# Nanobody mutations against a cyclic nucleotide-binding domain-containing protein

The target was a cyclic nucleotide-binding domain-containing protein from Alphaproteobacteria.

Target sequence: MIPADLAARALALGVHPPFDRLSAAELLLVARYFRRRVHAPGEIVLPAGQVAERLMVVMDGTALVADGPASSVFDAASTLFGLPIRADYRAGPDGAEILSLARPHLFTLARECPDFIVGFLSFEAGSA

Starting nanobody, numbered sequentially along the chain: QVQLQESGGGLVQPGGSLRLSCAASGFTLDDYIMSWVRQAPGEGREWVSRITPGDGRTYYADSVKGRFTIARDNVKNTLYLLMDSLKSDDTAVYYCARLNFDFDREKFSFYWGQGTQVTVSS

All structures and binding changes here were computed, not measured.

## 1. Tyr59→Arg

Tyr59, in the binder's CDR2, lay against target Arg21 and Val118 and hydrogen-bonded to Asp115. Arginine was predicted to impair binding, so the starting design remained the incumbent. The candidate could not be placed reliably, but losing the ring and bringing positive charge near target Arg21 may both have hurt.

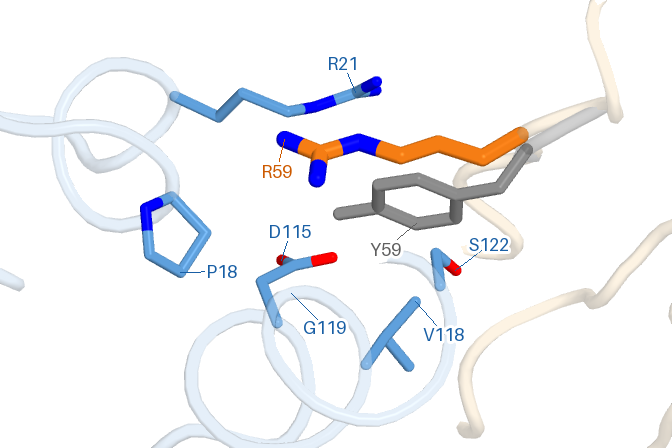
Tyr59→Arg overlaid on the incumbent's pose, with the old side chain gray, the new one orange, and target residues including Arg21, Asp115 and Val118 blue. Each close-up shows one of several predicted models, with close polar atoms joined by dashes; only those that persist from model to model count as bonds in the text.

## 2. Glu106→Pro

Glu106 in CDR3 hydrogen-bonded through its backbone to target Arg103. Proline was predicted to improve binding and was carried forward. It kept that bond and added packing against target Phe107. Its nonpolar ring probably suited this aromatic neighbor better than a carboxylate did, and may also have stiffened the loop.

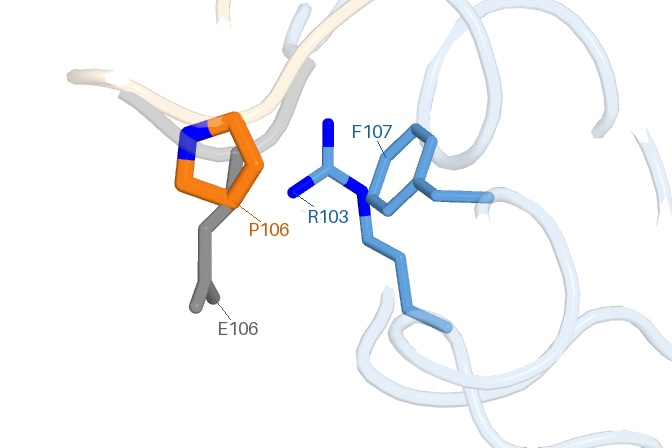
Glu106→Pro beside target Arg103 and Phe107.

## 3. Pro53→Ile + Arg57→Leu + Phe110→Lys

In CDR2, Pro53 grazed target Pro114, and Arg57 formed salt bridges with target Glu26 and Asp115. Phe110 in CDR3 rested on target Phe81 and Leu121. The candidate was a poorer predicted binder and was dropped. No dependable pose emerged. Removing the salt-bridging charge and putting lysine on a hydrophobic patch were both plausible costs, though neither was isolated.

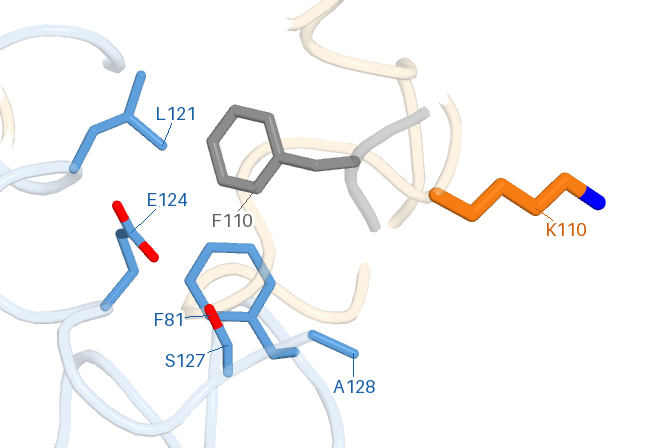
Phe110→Lys overlaid on the incumbent's pose, near target Phe81 and Leu121.

## 4. Asp104→Glu + Pro106→Glu + Phe110→Leu

Within CDR3, Asp104 had no consistent partner, Pro106 engaged target Arg103 and Phe107, and Phe110 met target Phe81 and Leu121. This combination was predicted to bind far more weakly and was discarded. Its placement was uncertain. Undoing the favorable proline probably contributed, but the share of the other mutations was unknown.

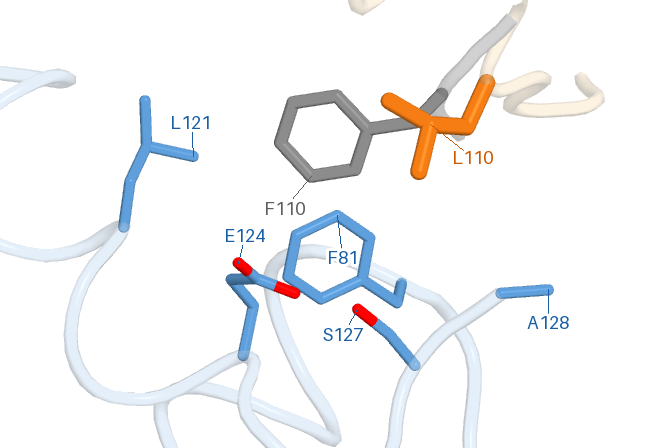
Phe110→Leu superimposed on the incumbent's pose, near target Phe81 and Leu121.

## 5. Arg50→Glu + Thr52→Met + Arg57→Asn

In CDR2, Arg50 touched target Leu121, Thr52 touched target Pro114, and Arg57 paired with target Glu26 and Asp115. The mutations were predicted to diminish binding sharply, and the incumbent stayed. With no trustworthy pose, one possible explanation was electrostatic: a loop facing acidic target residues had lost two positive charges and gained a negative one.

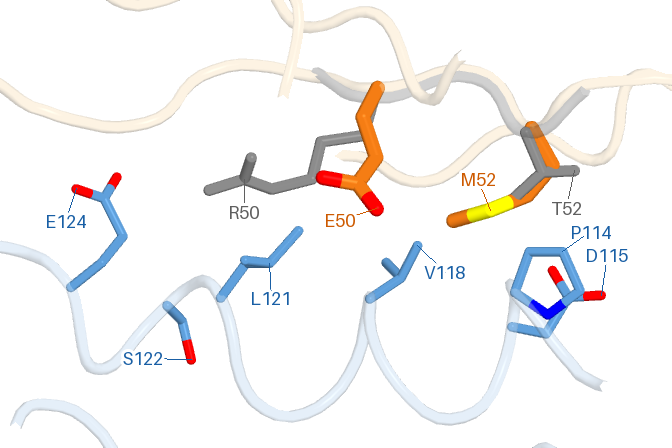
Arg50→Glu + Thr52→Met overlaid on the incumbent's pose, near target Pro114, Asp115, Val118 and Leu121.

## 6. Pro53→Leu + Phe101→Ile + Phe110→Tyr

Pro53 in CDR2 brushed target Pro114. In CDR3, Phe101 leaned on target Phe107, and Phe110 on target Phe81 and Leu121. The candidate was a far better predicted binder and became the incumbent.

Binder Leu53 still only brushed target Pro114, while Ile101 retained target Phe107 and Tyr110 retained just target Phe81. Elsewhere, binder Trp47, Phe103 and Phe108 picked up target Ala125, Phe107 and Leu121, respectively, while binder Thr52, Lys107 and Phe108 lost packing with target Pro114, Phe81 and Ala110. The smaller isoleucine may have let CDR3 settle around target Phe107, and tyrosine may have suited a partly exposed edge, but no single mutation could be credited.

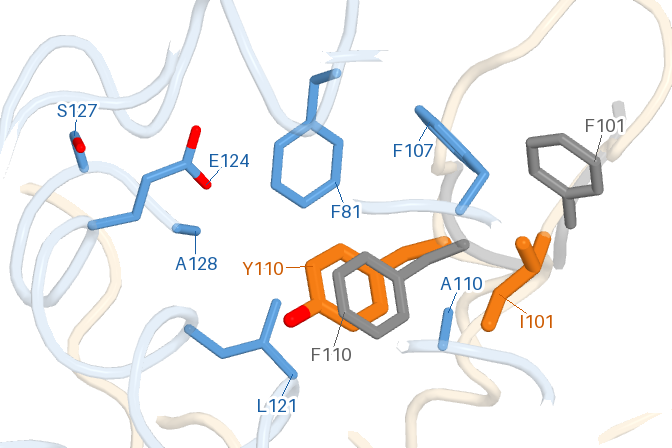
Phe101→Ile + Phe110→Tyr with target Phe81, Phe107, Ala110 and Leu121.

## 7. Leu99→Phe

Leu99 in CDR3 sat against target Leu121. Phenylalanine was predicted to impair binding severely and was rejected. The ring reached both target Ile117 and Leu121, while binder Phe108 traded target Leu121 for Ala110 and binder Trp47 lost target Ala125. The extra bulk may have crowded its neighbors, although these shifts hardly explained so large a loss.

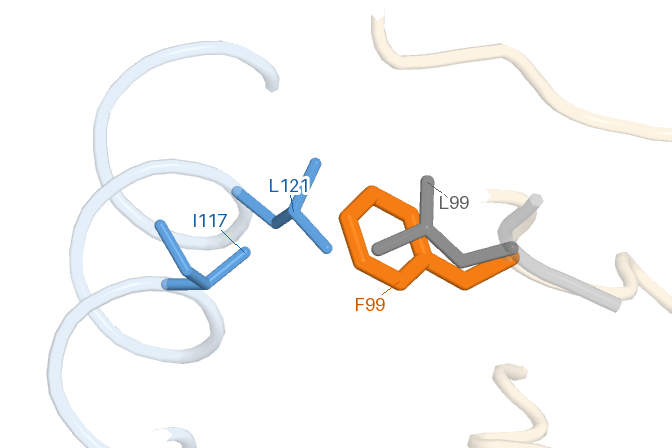
Leu99→Phe beside target Ile117 and Leu121.

## 8. Lys107→Arg

Lys107 in CDR3 made only glancing contact with target Leu80, Phe81, Gly82, Arg103 and Phe107. Predicted binding was essentially unchanged, so lysine stayed. Arginine skimmed the same residues, suggesting that either long, positive side chain could serve here.

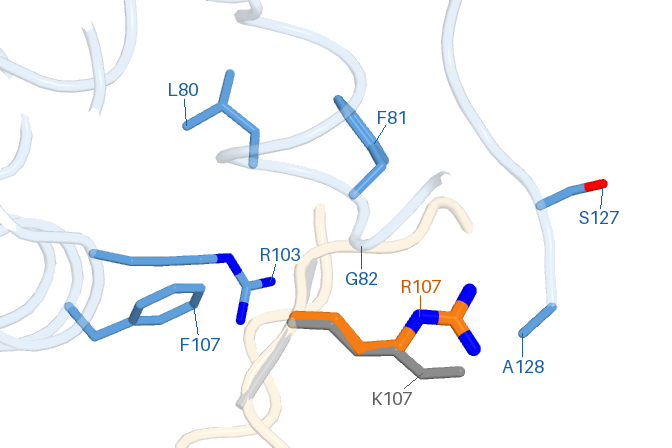
Lys107→Arg near target Leu80, Phe81, Gly82, Arg103 and Phe107.

## 9. Arg50→Lys

Arg50 in CDR2 rested against target Leu121. The candidate was predicted to bind about as well as the incumbent and was not adopted. Lysine lay along target Val118 and Leu121 and hydrogen-bonded to their backbones. Those bonds perhaps only repaid the cost of taking water away from its charged tip.

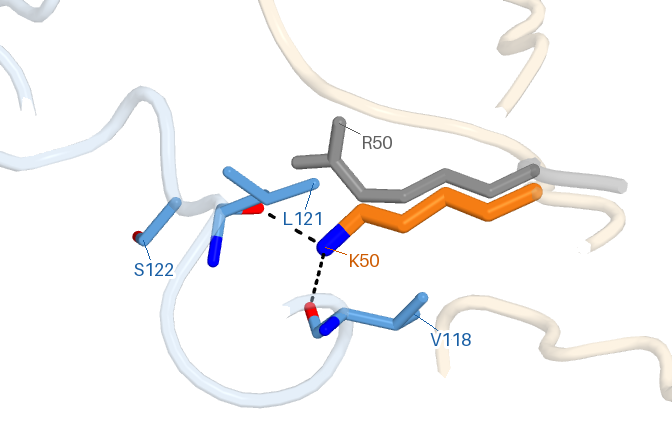
Arg50→Lys with target Val118, Leu121 and Ser122.

## 10. Tyr59→Ile

Tyr59 in CDR2 still contacted target Arg21 and Val118 and hydrogen-bonded to Asp115. Isoleucine gave a poorer predicted binder, so tyrosine stayed. Only the contact with target Val118 survived. Together with the arginine result, this suggested that the site favored a ring and a hydrogen-bonding group combined.

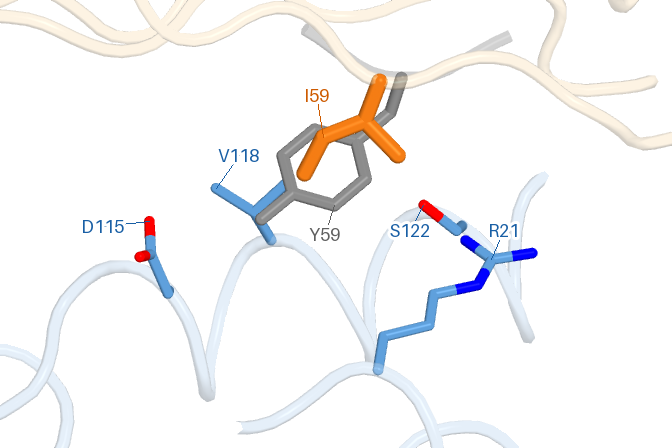
Tyr59→Ile with target Arg21, Asp115 and Val118.

## 11. Phe108→Tyr

Phe108 in CDR3 nestled among target Leu80, Phe81, Leu106, Phe107, Ile117 and Leu121, with a backbone-to-backbone hydrogen bond to Leu80. Tyrosine was predicted to diminish binding and was not kept. It preserved that bond and added one to the backbone of target Leu106, but lost packing with Leu106 and Leu121. Fitting a hydroxyl into this greasy pocket probably cost more than the new bond returned.

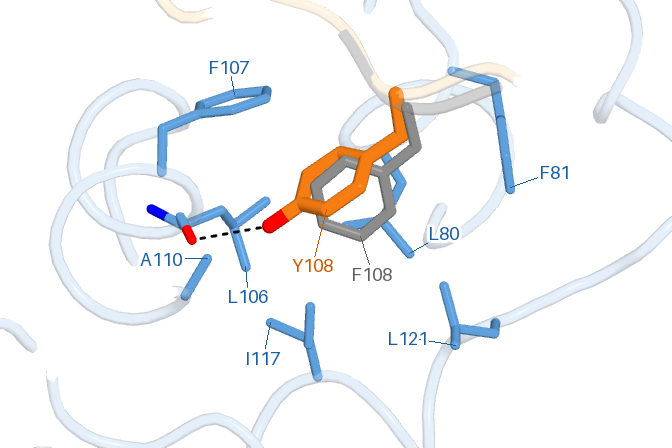
Phe108→Tyr among target Leu80, Phe81, Leu106, Phe107, Ile117 and Leu121.

## 12. Leu53→Pro

Leu53 in CDR2 made only slight contact with target Pro114. Restoring proline was predicted to boost binding, and this candidate became the incumbent. Proline packed against target Pro114, and Ile33 in CDR1 gained target Ile117, although binder Phe108 lost target Leu121. The compact, rigid ring may have seated CDR2 better. This also suggested that candidate 6 owed its gain to one or both CDR3 mutations.

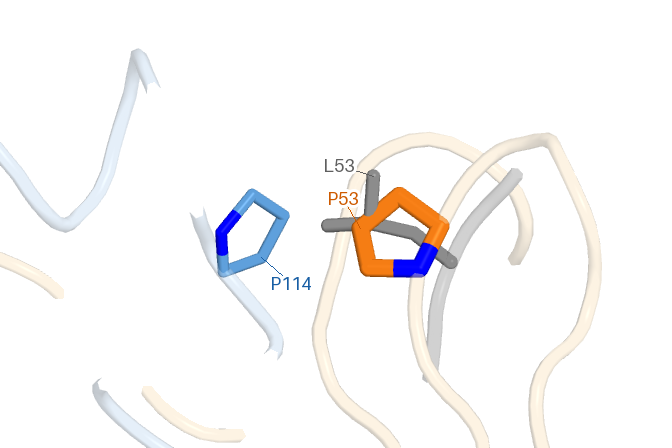
Leu53→Pro beside target Pro114.

## 13. Lys107→Arg + Phe108→Leu + Tyr110→Phe

In CDR3, Lys107 and Tyr110 both touched target Phe81, while Phe108 filled the hydrophobic pocket. The candidate was predicted to bind more weakly and was set aside. Binder Arg107 and Phe110 kept target Phe81, but Leu108 lost target Leu106, Ala110 and Ile117 while gaining Leu121. Binder Thr52 also lost a hydrogen bond to target Asp115. An underfilled pocket was a plausible cause, though the mutations came together.

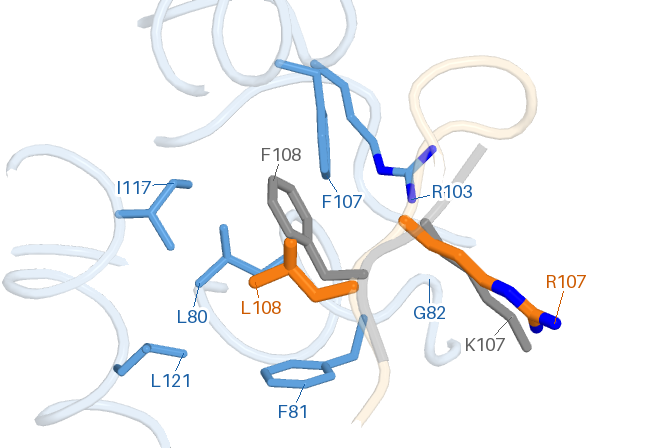
Lys107→Arg + Phe108→Leu with target Leu80, Phe81, Phe107, Ile117 and Leu121.

## 14. Arg50→Thr

Arg50 in CDR2 again lay against target Leu121. Threonine was predicted to impair binding, so arginine remained. The new residue touched target Val118 instead. Binder Trp47 gained target Ser122, but binder Ile33 and Thr52 lost target Ile117 and Asp115, respectively. Since lysine had been tolerated, length, positive charge or both probably mattered.

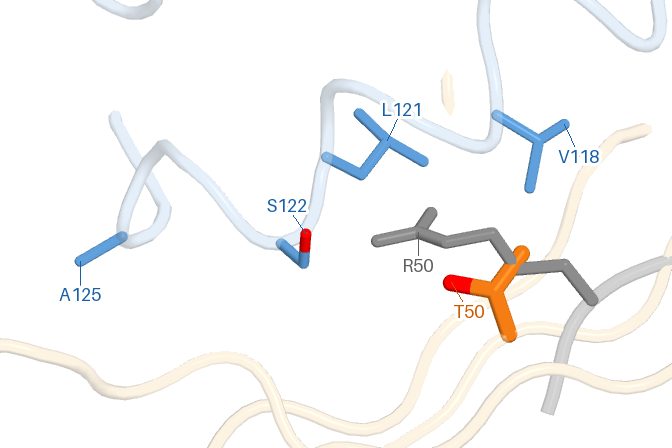
Arg50→Thr with target Val118, Leu121 and Ser122.

## 15. Phe108→Tyr

With Pro53 restored, binder Phe108 contacted target Leu80, Phe81, Leu106, Phe107, Ala110 and Ile117. Here tyrosine made a far poorer predicted binder and was rejected. It again bonded to the backbone of target Leu106, this time giving up packing with Leu106 and Ala110. Binder Ile33, Thr52 and Pro53 also lost contacts, so the disturbance may have spread to the other loops.

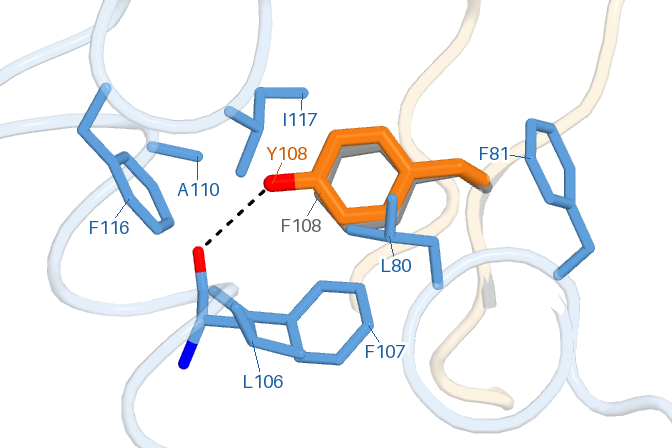
Phe108→Tyr among target Leu80, Phe81, Leu106, Phe107, Ala110 and Ile117.

## 16. Phe108→Leu

Binder Phe108 spanned the same pocket, from target Leu80 to Ala110. Leucine alone was predicted to diminish binding greatly, and the incumbent held. The backbone bond persisted, but contacts with target Leu106 and Ala110 vanished, and binder Ile33 and Thr52 lost target Ile117 and Asp115. Leucine was apparently too small. The contacts did not clearly explain why candidate 13 had suffered less.

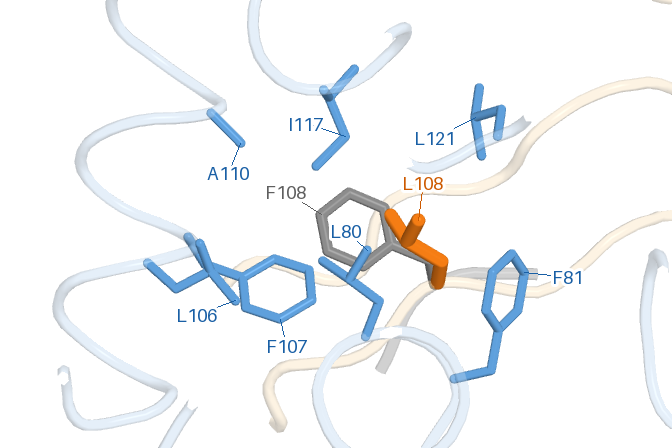
Phe108→Leu among target Leu80, Phe81, Leu106, Phe107, Ala110 and Ile117.

## 17. Phe108→Trp

Binder Phe108 held its ring in the pocket and its backbone against target Leu80. With tryptophan, the nanobody was predicted to bind far more weakly, so phenylalanine stayed. No reliable pose was available, but the indole may have been too large for the space.

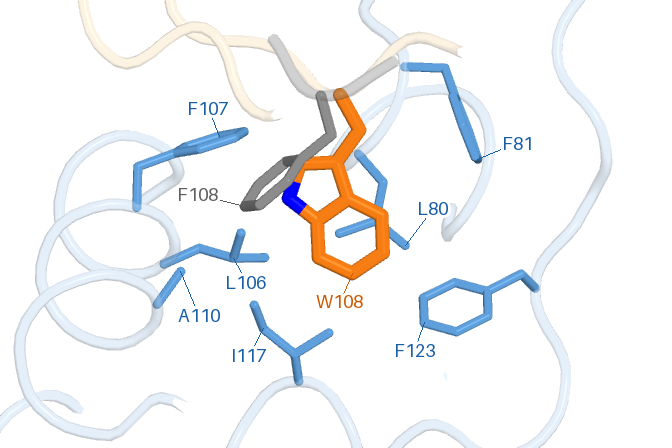
Phe108→Trp with target Leu80, Phe81, Leu106, Phe107, Ala110 and Ile117.

## The best design and what the predictions favored

Candidate 12 was best overall. It carried Phe101→Ile + Glu106→Pro + Phe110→Tyr and was predicted to bind far more tightly than the start, with a confidently modelled interface.

Final sequence: QVQLQESGGGLVQPGGSLRLSCAASGFTLDDYIMSWVRQAPGEGREWVSRITPGDGRTYYADSVKGRFTIARDNVKNTLYLLMDSLKSDDTAVYYCARLNIDFDRPKFSYYWGQGTQVTVSS

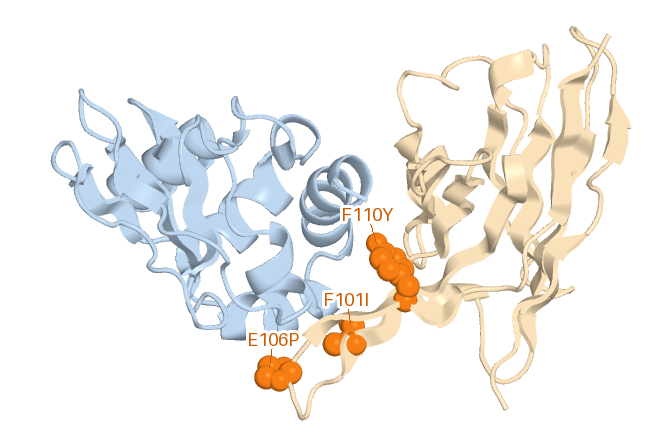
The final complex, with the target pale blue, the binder pale orange, and the side chains from Phe101→Ile + Glu106→Pro + Phe110→Tyr as orange spheres.

The predictions favored a closely fitted hydrophobic CDR3. Binder Phe108 anchored it in the pocket lined by target Leu80, Phe81, Leu106, Phe107, Ala110 and Ile117. Binder Ile101, Phe103 and Pro106 gathered around target Phe107, while binder Tyr110 covered target Phe81 and binder Leu99 met target Leu121.

In CDR2, they favored a long, positive residue at 50, proline at 53 against target Pro114, and tyrosine at 59 for packing plus a hydrogen bond to target Asp115. Binder Arg57 looked worth keeping for its salt bridges to target Glu26 and Asp115, although it was never changed alone.

They disfavored smaller, larger or more polar replacements for binder Phe108, extra bulk at 99, loss of the tyrosine at 59, and removal of positive charge from CDR2.